# Replacements in a minibinder against a DUF3261 domain-containing protein

The target is a DUF3261 domain-containing protein from Wohlfahrtiimonas.

Target sequence: MMKWLYTGILLMFLSGCAHPPKLAPTEFHLTQRLIAQLPAPKSHAPFHSQALITTAVRGHELSFMAMVTIQDHTLTLMALTPVGIRVFKTVYDGHTITTEQYLPNIPLPNMPEILGNFMLAHYDAQAWQGHLPETVHIHDAGLTRTLINDAHQTILTIEYVQNGRQKVPVQIHNEVLNYTLTLKNIQ

Starting binder sequence: SEEEIILIIEAVKIILASAGADEETLKKLYDFLKKNYDKIEEALKGNPKAKKEFEEIIEILEEILS

Predicted starting complex, target first:
């Protein structure tokens, strides 16, 4: 009697949810309709980036620090407050995104999209071959990268400044999702 | 505690600044903050800066979700 009651209760809990279709763990929305996949977390040499990221929301300036390391086929992103307090750490190994949260009970942001924006800014266009929707193309011209659809509409623009032999991203603007990220390199 | 609430405010700012949060995530976040509004306001009563930042976050979320 008791075992059948527990079994019935368990089945009721399993039947309860209709969920919208979910993206694969390494997919992200480039627009509301267009889905991209993260490329492999590779670099020719160990990579490190530290930037203060700033955006404006309803006229309020919001900032955080992002520390990114790419080494041994692993991308690690640490998000910190502007004063250096750790908020979360995300590790992407090419297959799985694992996040350690230092602040419990708060929903995390969409990690694939955060990683996607970083990798769009830093990876060669060839690394994105086969990872973007067929209707989306990367165009690099001088210190500007644009993602453009087949209707010649700009989806996303990345602005760079020259720092020696390296281009350093200073702005990411998504025209369709309507946000602007300003990046100030610290190291 | 006040310290935990300040860290929650900072995490919310990162979520809003990351531009990666969808409406469902923002709605869950808003509902959590509103459910705990009085507790958060009480915990921050000695910290006018943090209290102002909390109120700004609520205002931003209300605008986005309206």
């Amino acid at each position: 009697m008791m075992k059948w009651l527990y079994t019935g209760i368990l089945l009721m809990f399993l039947s309860g949810c209709a969920h919208p279709p979910k993206l694969a763990p390494t997919e992200f929305h480039l627009t509301q309709r267009l889905i991209a996949q993260l490329p492999a977390p590779k670099s020719h040499a160990p990579f490190h980036s530290q930037a203060l990221i700033t955006t404006a929301v309803r006229g309020h300036e919001l900032s955080f620090m992002a520390m990114v390391t790419i080494q041994d086929h692993t991308l690690t992103l640490m998000a910190l407050t502007p004063v250096g307090i750790r908020v979360f750490k995300t590790v992407y190994d090419g297959h799985t995104i694992t996040t350690e949260q230092y602040l419990p009970n708060i929903p995390l942001p969409n990690m694939p999209e955060i990683l996607g924006n970083f990798m769009l800014a830093h990876y060669d266009a060839q690394a994105w071959q086969g990872h973007l929707p067929e209707t989306v193309h990367i165009h690099d011209a001088g210190l500007t990268r644009t993602l453009i659809n087949d209707a010649h509409q700009t989806i996303l623009t990345i602005e760079y400044v020259q720092n020696g032999r390296q281009k350093v991203p200073v702005q990411i603007h998504n025209e369709v999702l309507n946000y602007t990220l300003t990046l100030k390199n610290i190291q | 505690s006040e310290e935990e609430i300040i860290l929650i405010i900072e995490a919310v700012k990162i979520i809003l600044a990351s531009a990666g949060a969808d409406e469902e995530t923002l709605k869950k976040l808003y509902d959590f903050l509103k459910k705990n509004y009085d507790k958060i306001e009480e915990a921050l009563k000695g910290n006018p800066k943090a209290k102002k930042e909390f109120e700004e976050i609520i205002e931003i979320l209300e605008e986005i979700l309206s």

All structures and binding effects here are computed by a model, and none is measured.

## L7E and S18A

Together, these helix 1 replacements are predicted to strengthen binding. The starting binder has no reliably modelled placement, whereas A18 now rests against target F64 and P109, and E7 grazes target L103. Alanine may suit this nonpolar spot better than serine, but neither replacement is tested alone. The variant becomes the parent.

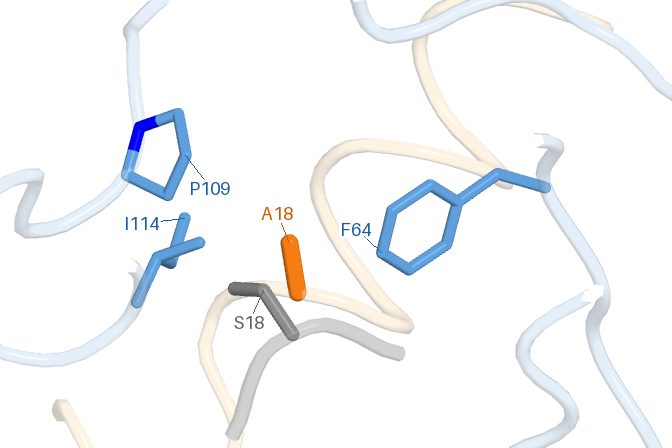
S18A beside target F64, P109 and I114, with the old side chain gray, the new one orange and target residues blue. Throughout, dashed lines are the polar contacts of just the one model drawn; the discussion ignores those that don't recur across predictions.

## L26Y

The calculation favors L26Y, in helix 2. Leucine makes no consistent target contact, and the longer tyrosine just reaches target V57. So faint a contact hardly explains the gain. Y26 is carried forward.

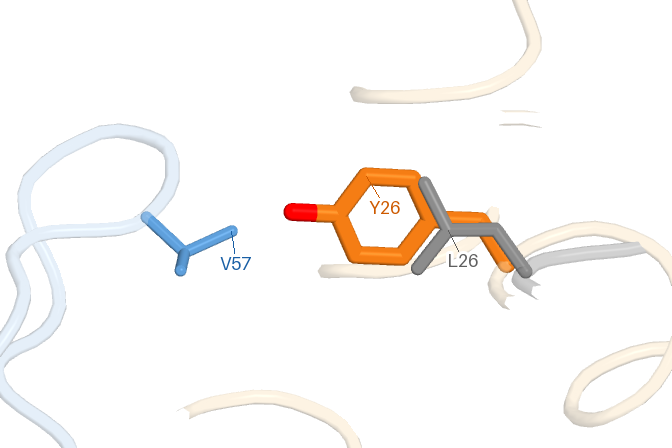
L26Y with target V57.

## A18V and L29F

Predicted binding is much weaker with this pair. In the parent, A18 meets target F64 and P109, and L29 in helix 2 meets target P107. The variant can no longer be placed reliably. Either larger side chain could crowd the interface, and both are dropped.

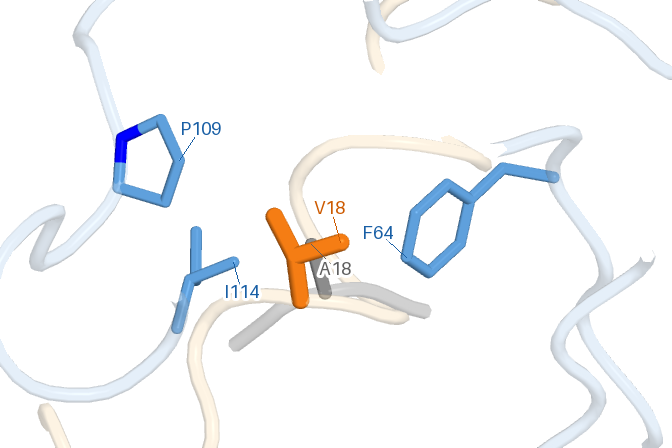
A18V with target F64, P109 and I114.

## F32N

F32N, in helix 2, is predicted to diminish binding sharply. Phenylalanine lies along target loop residues N105, I106 and P107, while asparagine only brushes N105. Binder I15 also loses target P107, though I14 gains target L80. A small polar amide probably cannot replace the ring's broad nonpolar surface, and F32 stays.

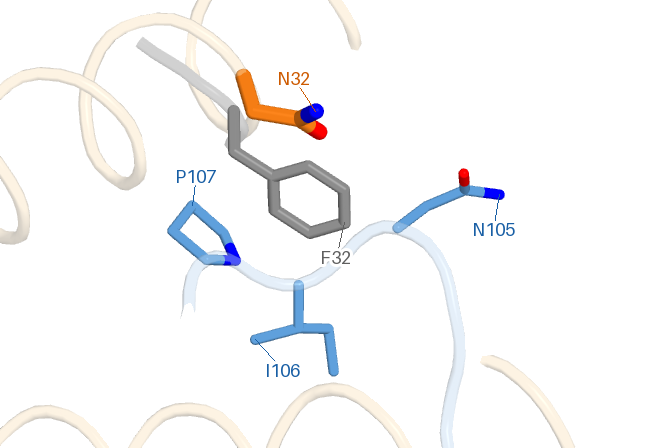
F32N with target N105, I106 and P107.

## I14W and A18I

The calculation strongly disfavors these helix 1 replacements. I14 contacts target F64, T81 and V87. Tryptophan gives up T81, adds A79, L80 and F88, and hydrogen-bonds to the target backbone at M65 and L80. I18 adds target I114, while binder I15 loses target P107. The extra bulk may displace the helix despite the new contacts, though the responsible replacement is unclear. Neither is kept.

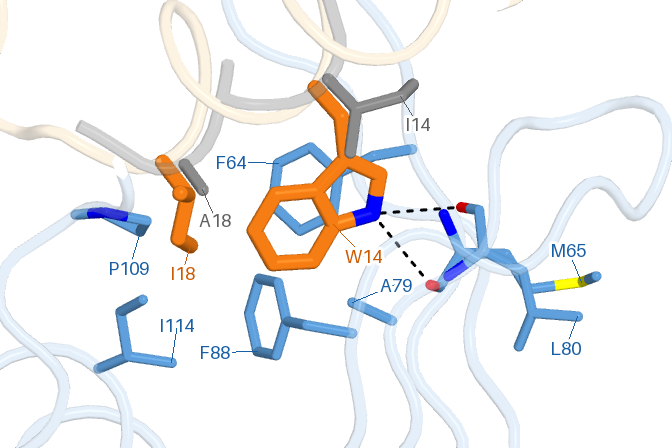
I14W and A18I with target F64, M65, A79, L80, F88, P109 and I114.

## E10R

Predicted binding is essentially unchanged by this charge reversal in helix 1. Glutamate only skims target T81, and arginine finds no lasting partner, so the position seems peripheral. The parent keeps E10.

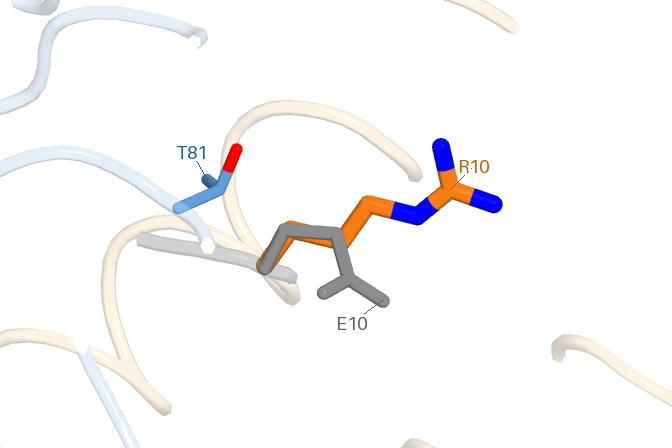
E10R with target T81.

## F32K

F32K is predicted to weaken binding. Lysine retains target N105 and hydrogen-bonds to its backbone, but gives up I106 and P107. Binder I15 trades those same residues for target F88, and T25 gains a hydrogen bond to the target L108 backbone. The polar gains apparently fall short of replacing the ring's packing, so F32 remains.

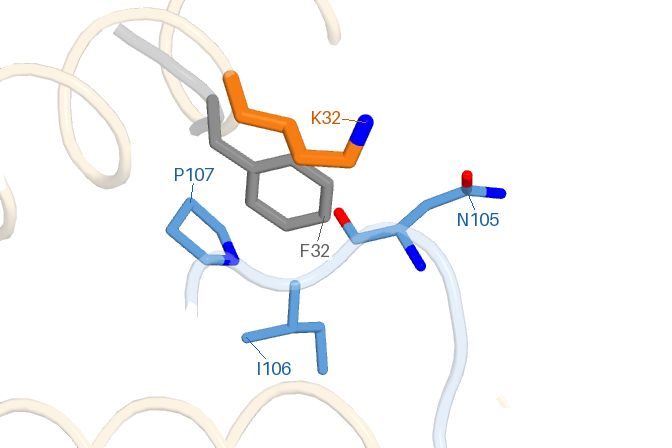
F32K with target N105, I106 and P107.

## G20F

G20F, in the loop after helix 1, is predicted to boost binding greatly. Glycine scarcely reaches target Y179, whereas phenylalanine settles among target E113, I114, N117, Y179 and L181. Burying a ring between this helix and strand likely outweighs binder D22 approaching the like-charged target E113 and A21 losing target L177. Binder I15 also shifts from target I106 and P107 to F88. This variant is the new parent.

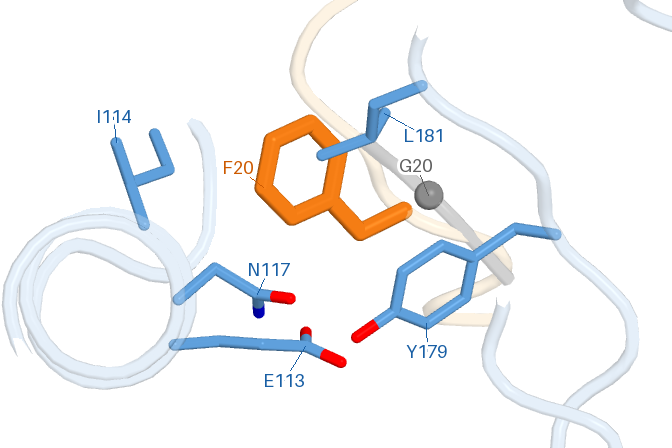
G20F with target E113, I114, N117, Y179 and L181.

## I15L and L29R

This pair is heavily disfavored by the calculation. In the parent, I15 in helix 1 contacts target F88, L108 and P109, and L29 contacts target P107. The variant has no dependable bound position. Altered branching at 15 or a charge beside the proline could be responsible, and both replacements are discarded.

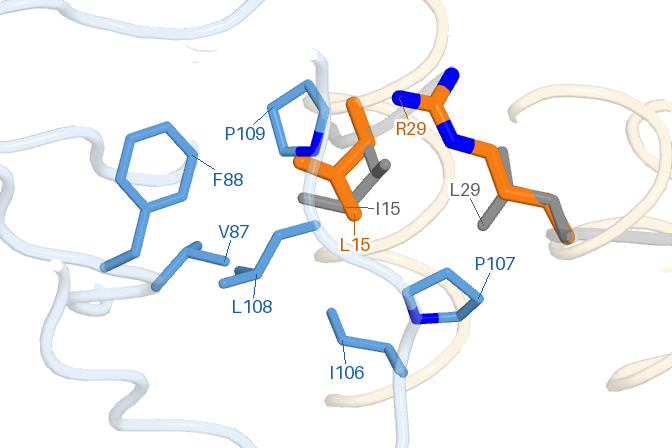
I15L and L29R with target V87, F88, I106, P107, L108 and P109.

## K13R and I64E

The calculation is largely indifferent to this pair. In helix 1, K13 rests on target L62, while R13 only grazes target E61 and L62. In helix 3, E64 keeps isoleucine's contact with target R58, adds a salt bridge to it and reaches target V57. Other contacts shuffle, including binder A17 losing target F64. Gains and losses may cancel, and the parent stands.

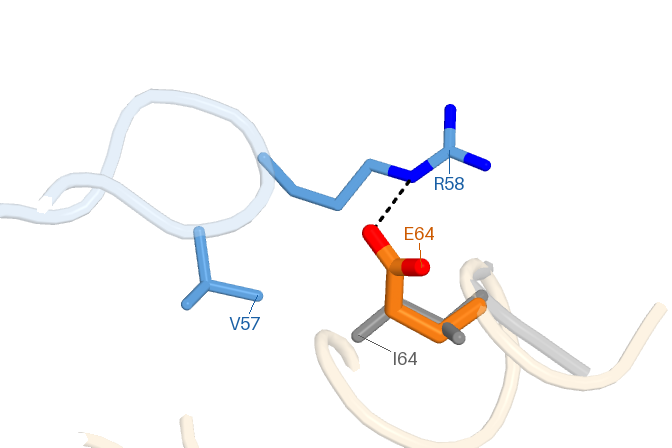
I64E with target V57 and R58.

## F20K

Predicted binding becomes far weaker with F20K. Lysine still reaches target Y179 and L181 but loses E113, I114 and N117, and binder A21 loses target Y179. New helix 3 contacts with target V57 and R58 do not compensate. A flexible, charged chain seems a poor substitute for the ring, so F20 is retained.

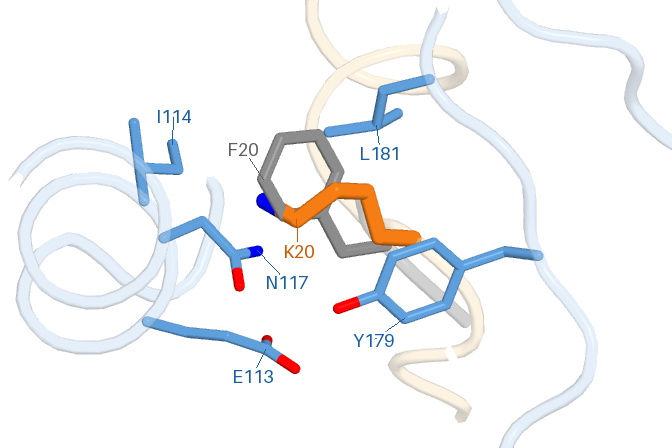
F20K with target E113, I114, N117, Y179 and L181.

## A18E

A18E is predicted to weaken binding substantially. Glutamate keeps target F64 and P109 and adds F88 and I114, while binder A21 loses target Y179. The surrounding target residues are nonpolar, so the carboxylate probably sheds water without finding a partner. Alanine stays.

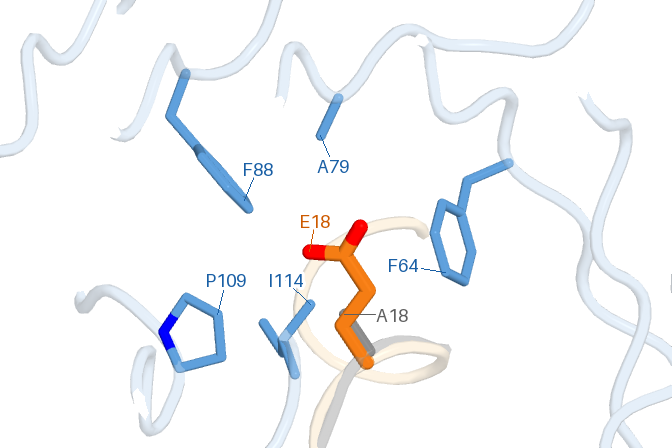
A18E with target F64, A79, F88, P109 and I114.

## A21N

This loop replacement leaves predicted binding about level. Asparagine exchanges alanine's contact with target Y179 for hydrogen bonds to the target backbone at L177 and N178. Binder Y26 gains target V57, while K13 and T25 lose target L62 and P109, respectively. The trade appears even, and N21 is not adopted.

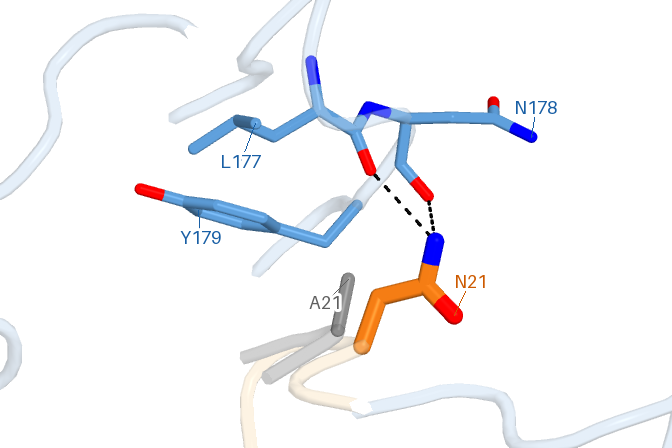
A21N with target L177, N178 and Y179.

## F20Y

F20Y makes little difference to predicted binding. Tyrosine preserves phenylalanine's contacts and adds target F64, with small rearrangements elsewhere. The shared ring seems to be what matters, and the parent keeps phenylalanine.

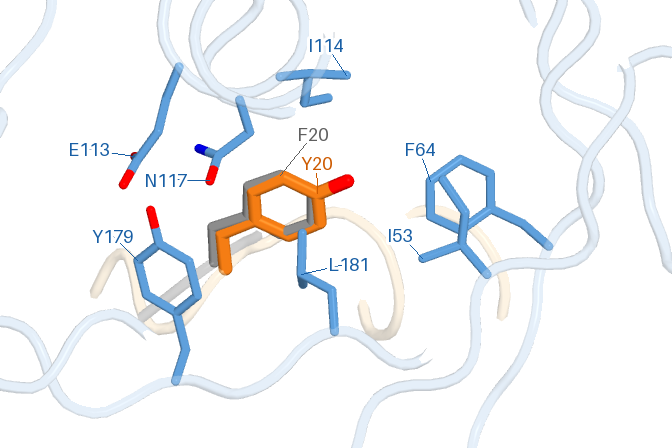
F20Y with target I53, F64, E113, I114, N117, Y179 and L181.

## A19L

The calculation strongly disfavors A19L, at the end of helix 1. Alanine lightly touches target E113, whereas leucine leans on target P109. Binder I15 swaps target F88 for I106, F20 loses target N117, and A21 loses target Y179. The larger side chain may push its neighbors out of position, and it is dropped.

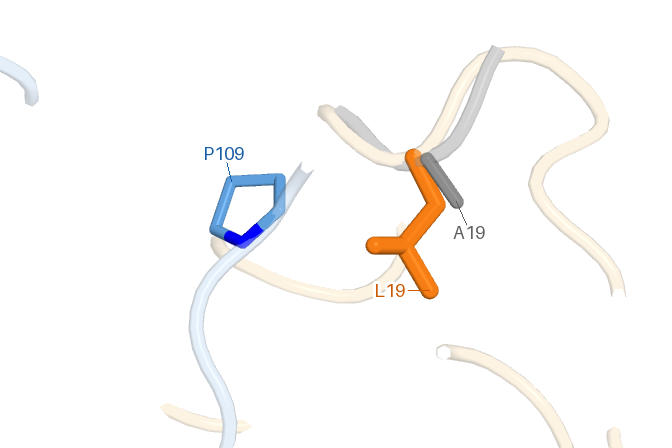
A19L with target P109.

## A17V

A17V, in helix 1, is predicted to diminish binding markedly. Valine keeps target L62 and F64 and adds T55 and S63, so lost contacts do not explain the result. Its branched side chain may fit poorly against the strand, and valine is also less suited to helices. A17 remains.

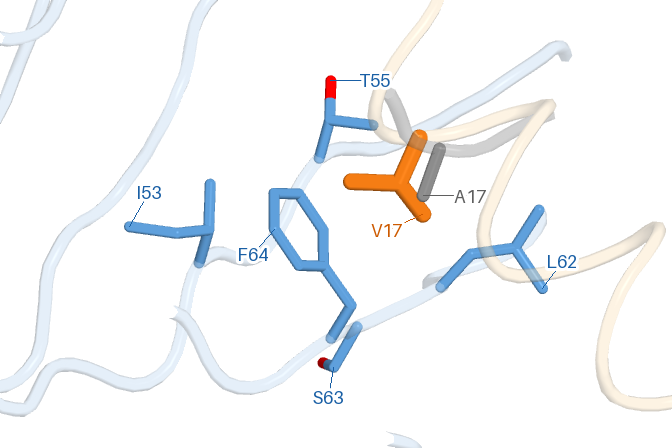
A17V with target I53, T55, L62, S63 and F64.

## I14V

Predicted binding is stronger with I14V. Both side chains contact target F64, T81 and V87, so the contacts offer no explanation. Removing a carbon may let helix 1 sit more comfortably. V14 joins the parent.

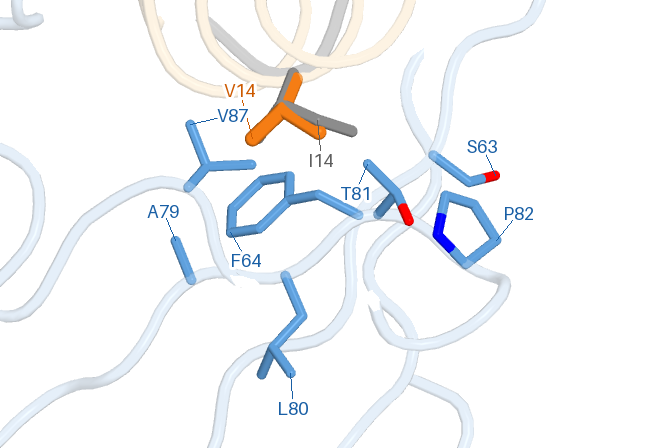
I14V with target S63, F64, A79, L80, T81, P82 and V87.

## F20G

Restoring glycine is predicted to weaken binding. In this parent, F20 contacts target F64, E113, I114, N117, Y179 and L181, while glycine only skims E113 and Y179. Binder D22 moves away from target E113 and I15 finds other partners, but the vacated ring site apparently matters more. F20 stays.

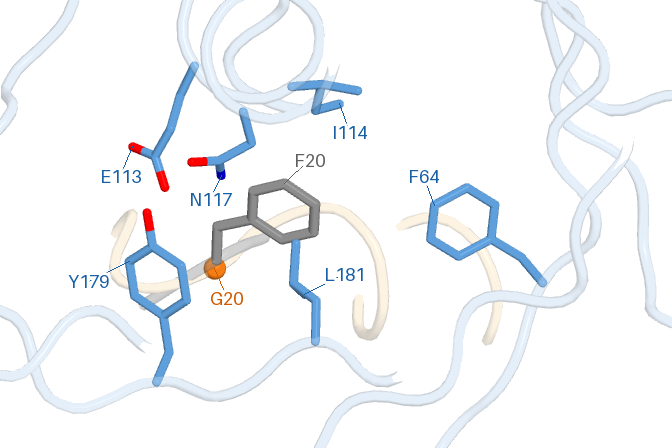
F20G with target F64, E113, I114, N117, Y179 and L181.

## The final design

The best design carries L7E, I14V, S18A, G20F and L26Y. Its interface is modelled with confidence, and its predicted binding is far stronger than that of the starting binder.

Final sequence: SEEEIIEIIEAVKVILAAAFADEETYKKLYDFLKKNYDKIEEALKGNPKAKKEFEEIIEILEEILS

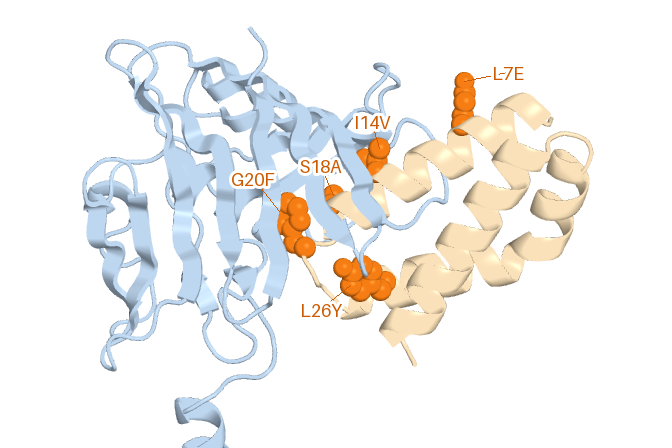
The final complex, with the target pale blue, the binder pale orange and side chains that differ from the start as orange spheres.

## What this target wants

The predictions favor a largely nonpolar interface with two aromatic anchors. Binder position 20 needs a ring, phenylalanine or tyrosine, among target I114, Y179, L181 and their neighbors. Position 32 favors phenylalanine against the target loop from N105 to P107. Lysine is disfavored at both, as are glycine at 20 and asparagine at 32.

Along helix 1, the calculation prefers compact side chains near target F64 and P109: valine at binder position 14 and alanine at 17, 18 and 19. Branching at 17, negative charge at 18 and bulk at 19 are best avoided. Binder I15, against target F88 and P109, and L29, against target P107, are sensible to keep, although they are changed only in pairs. Y26 is favored for reasons that remain unclear.

Binder positions 10 and 21 tolerate the polar replacements tried, as do 13 and 64 when changed together. Added hydrogen bonds or a salt bridge bring no predicted gain in these variants, and extra contacts alone are a poor guide to a better fit.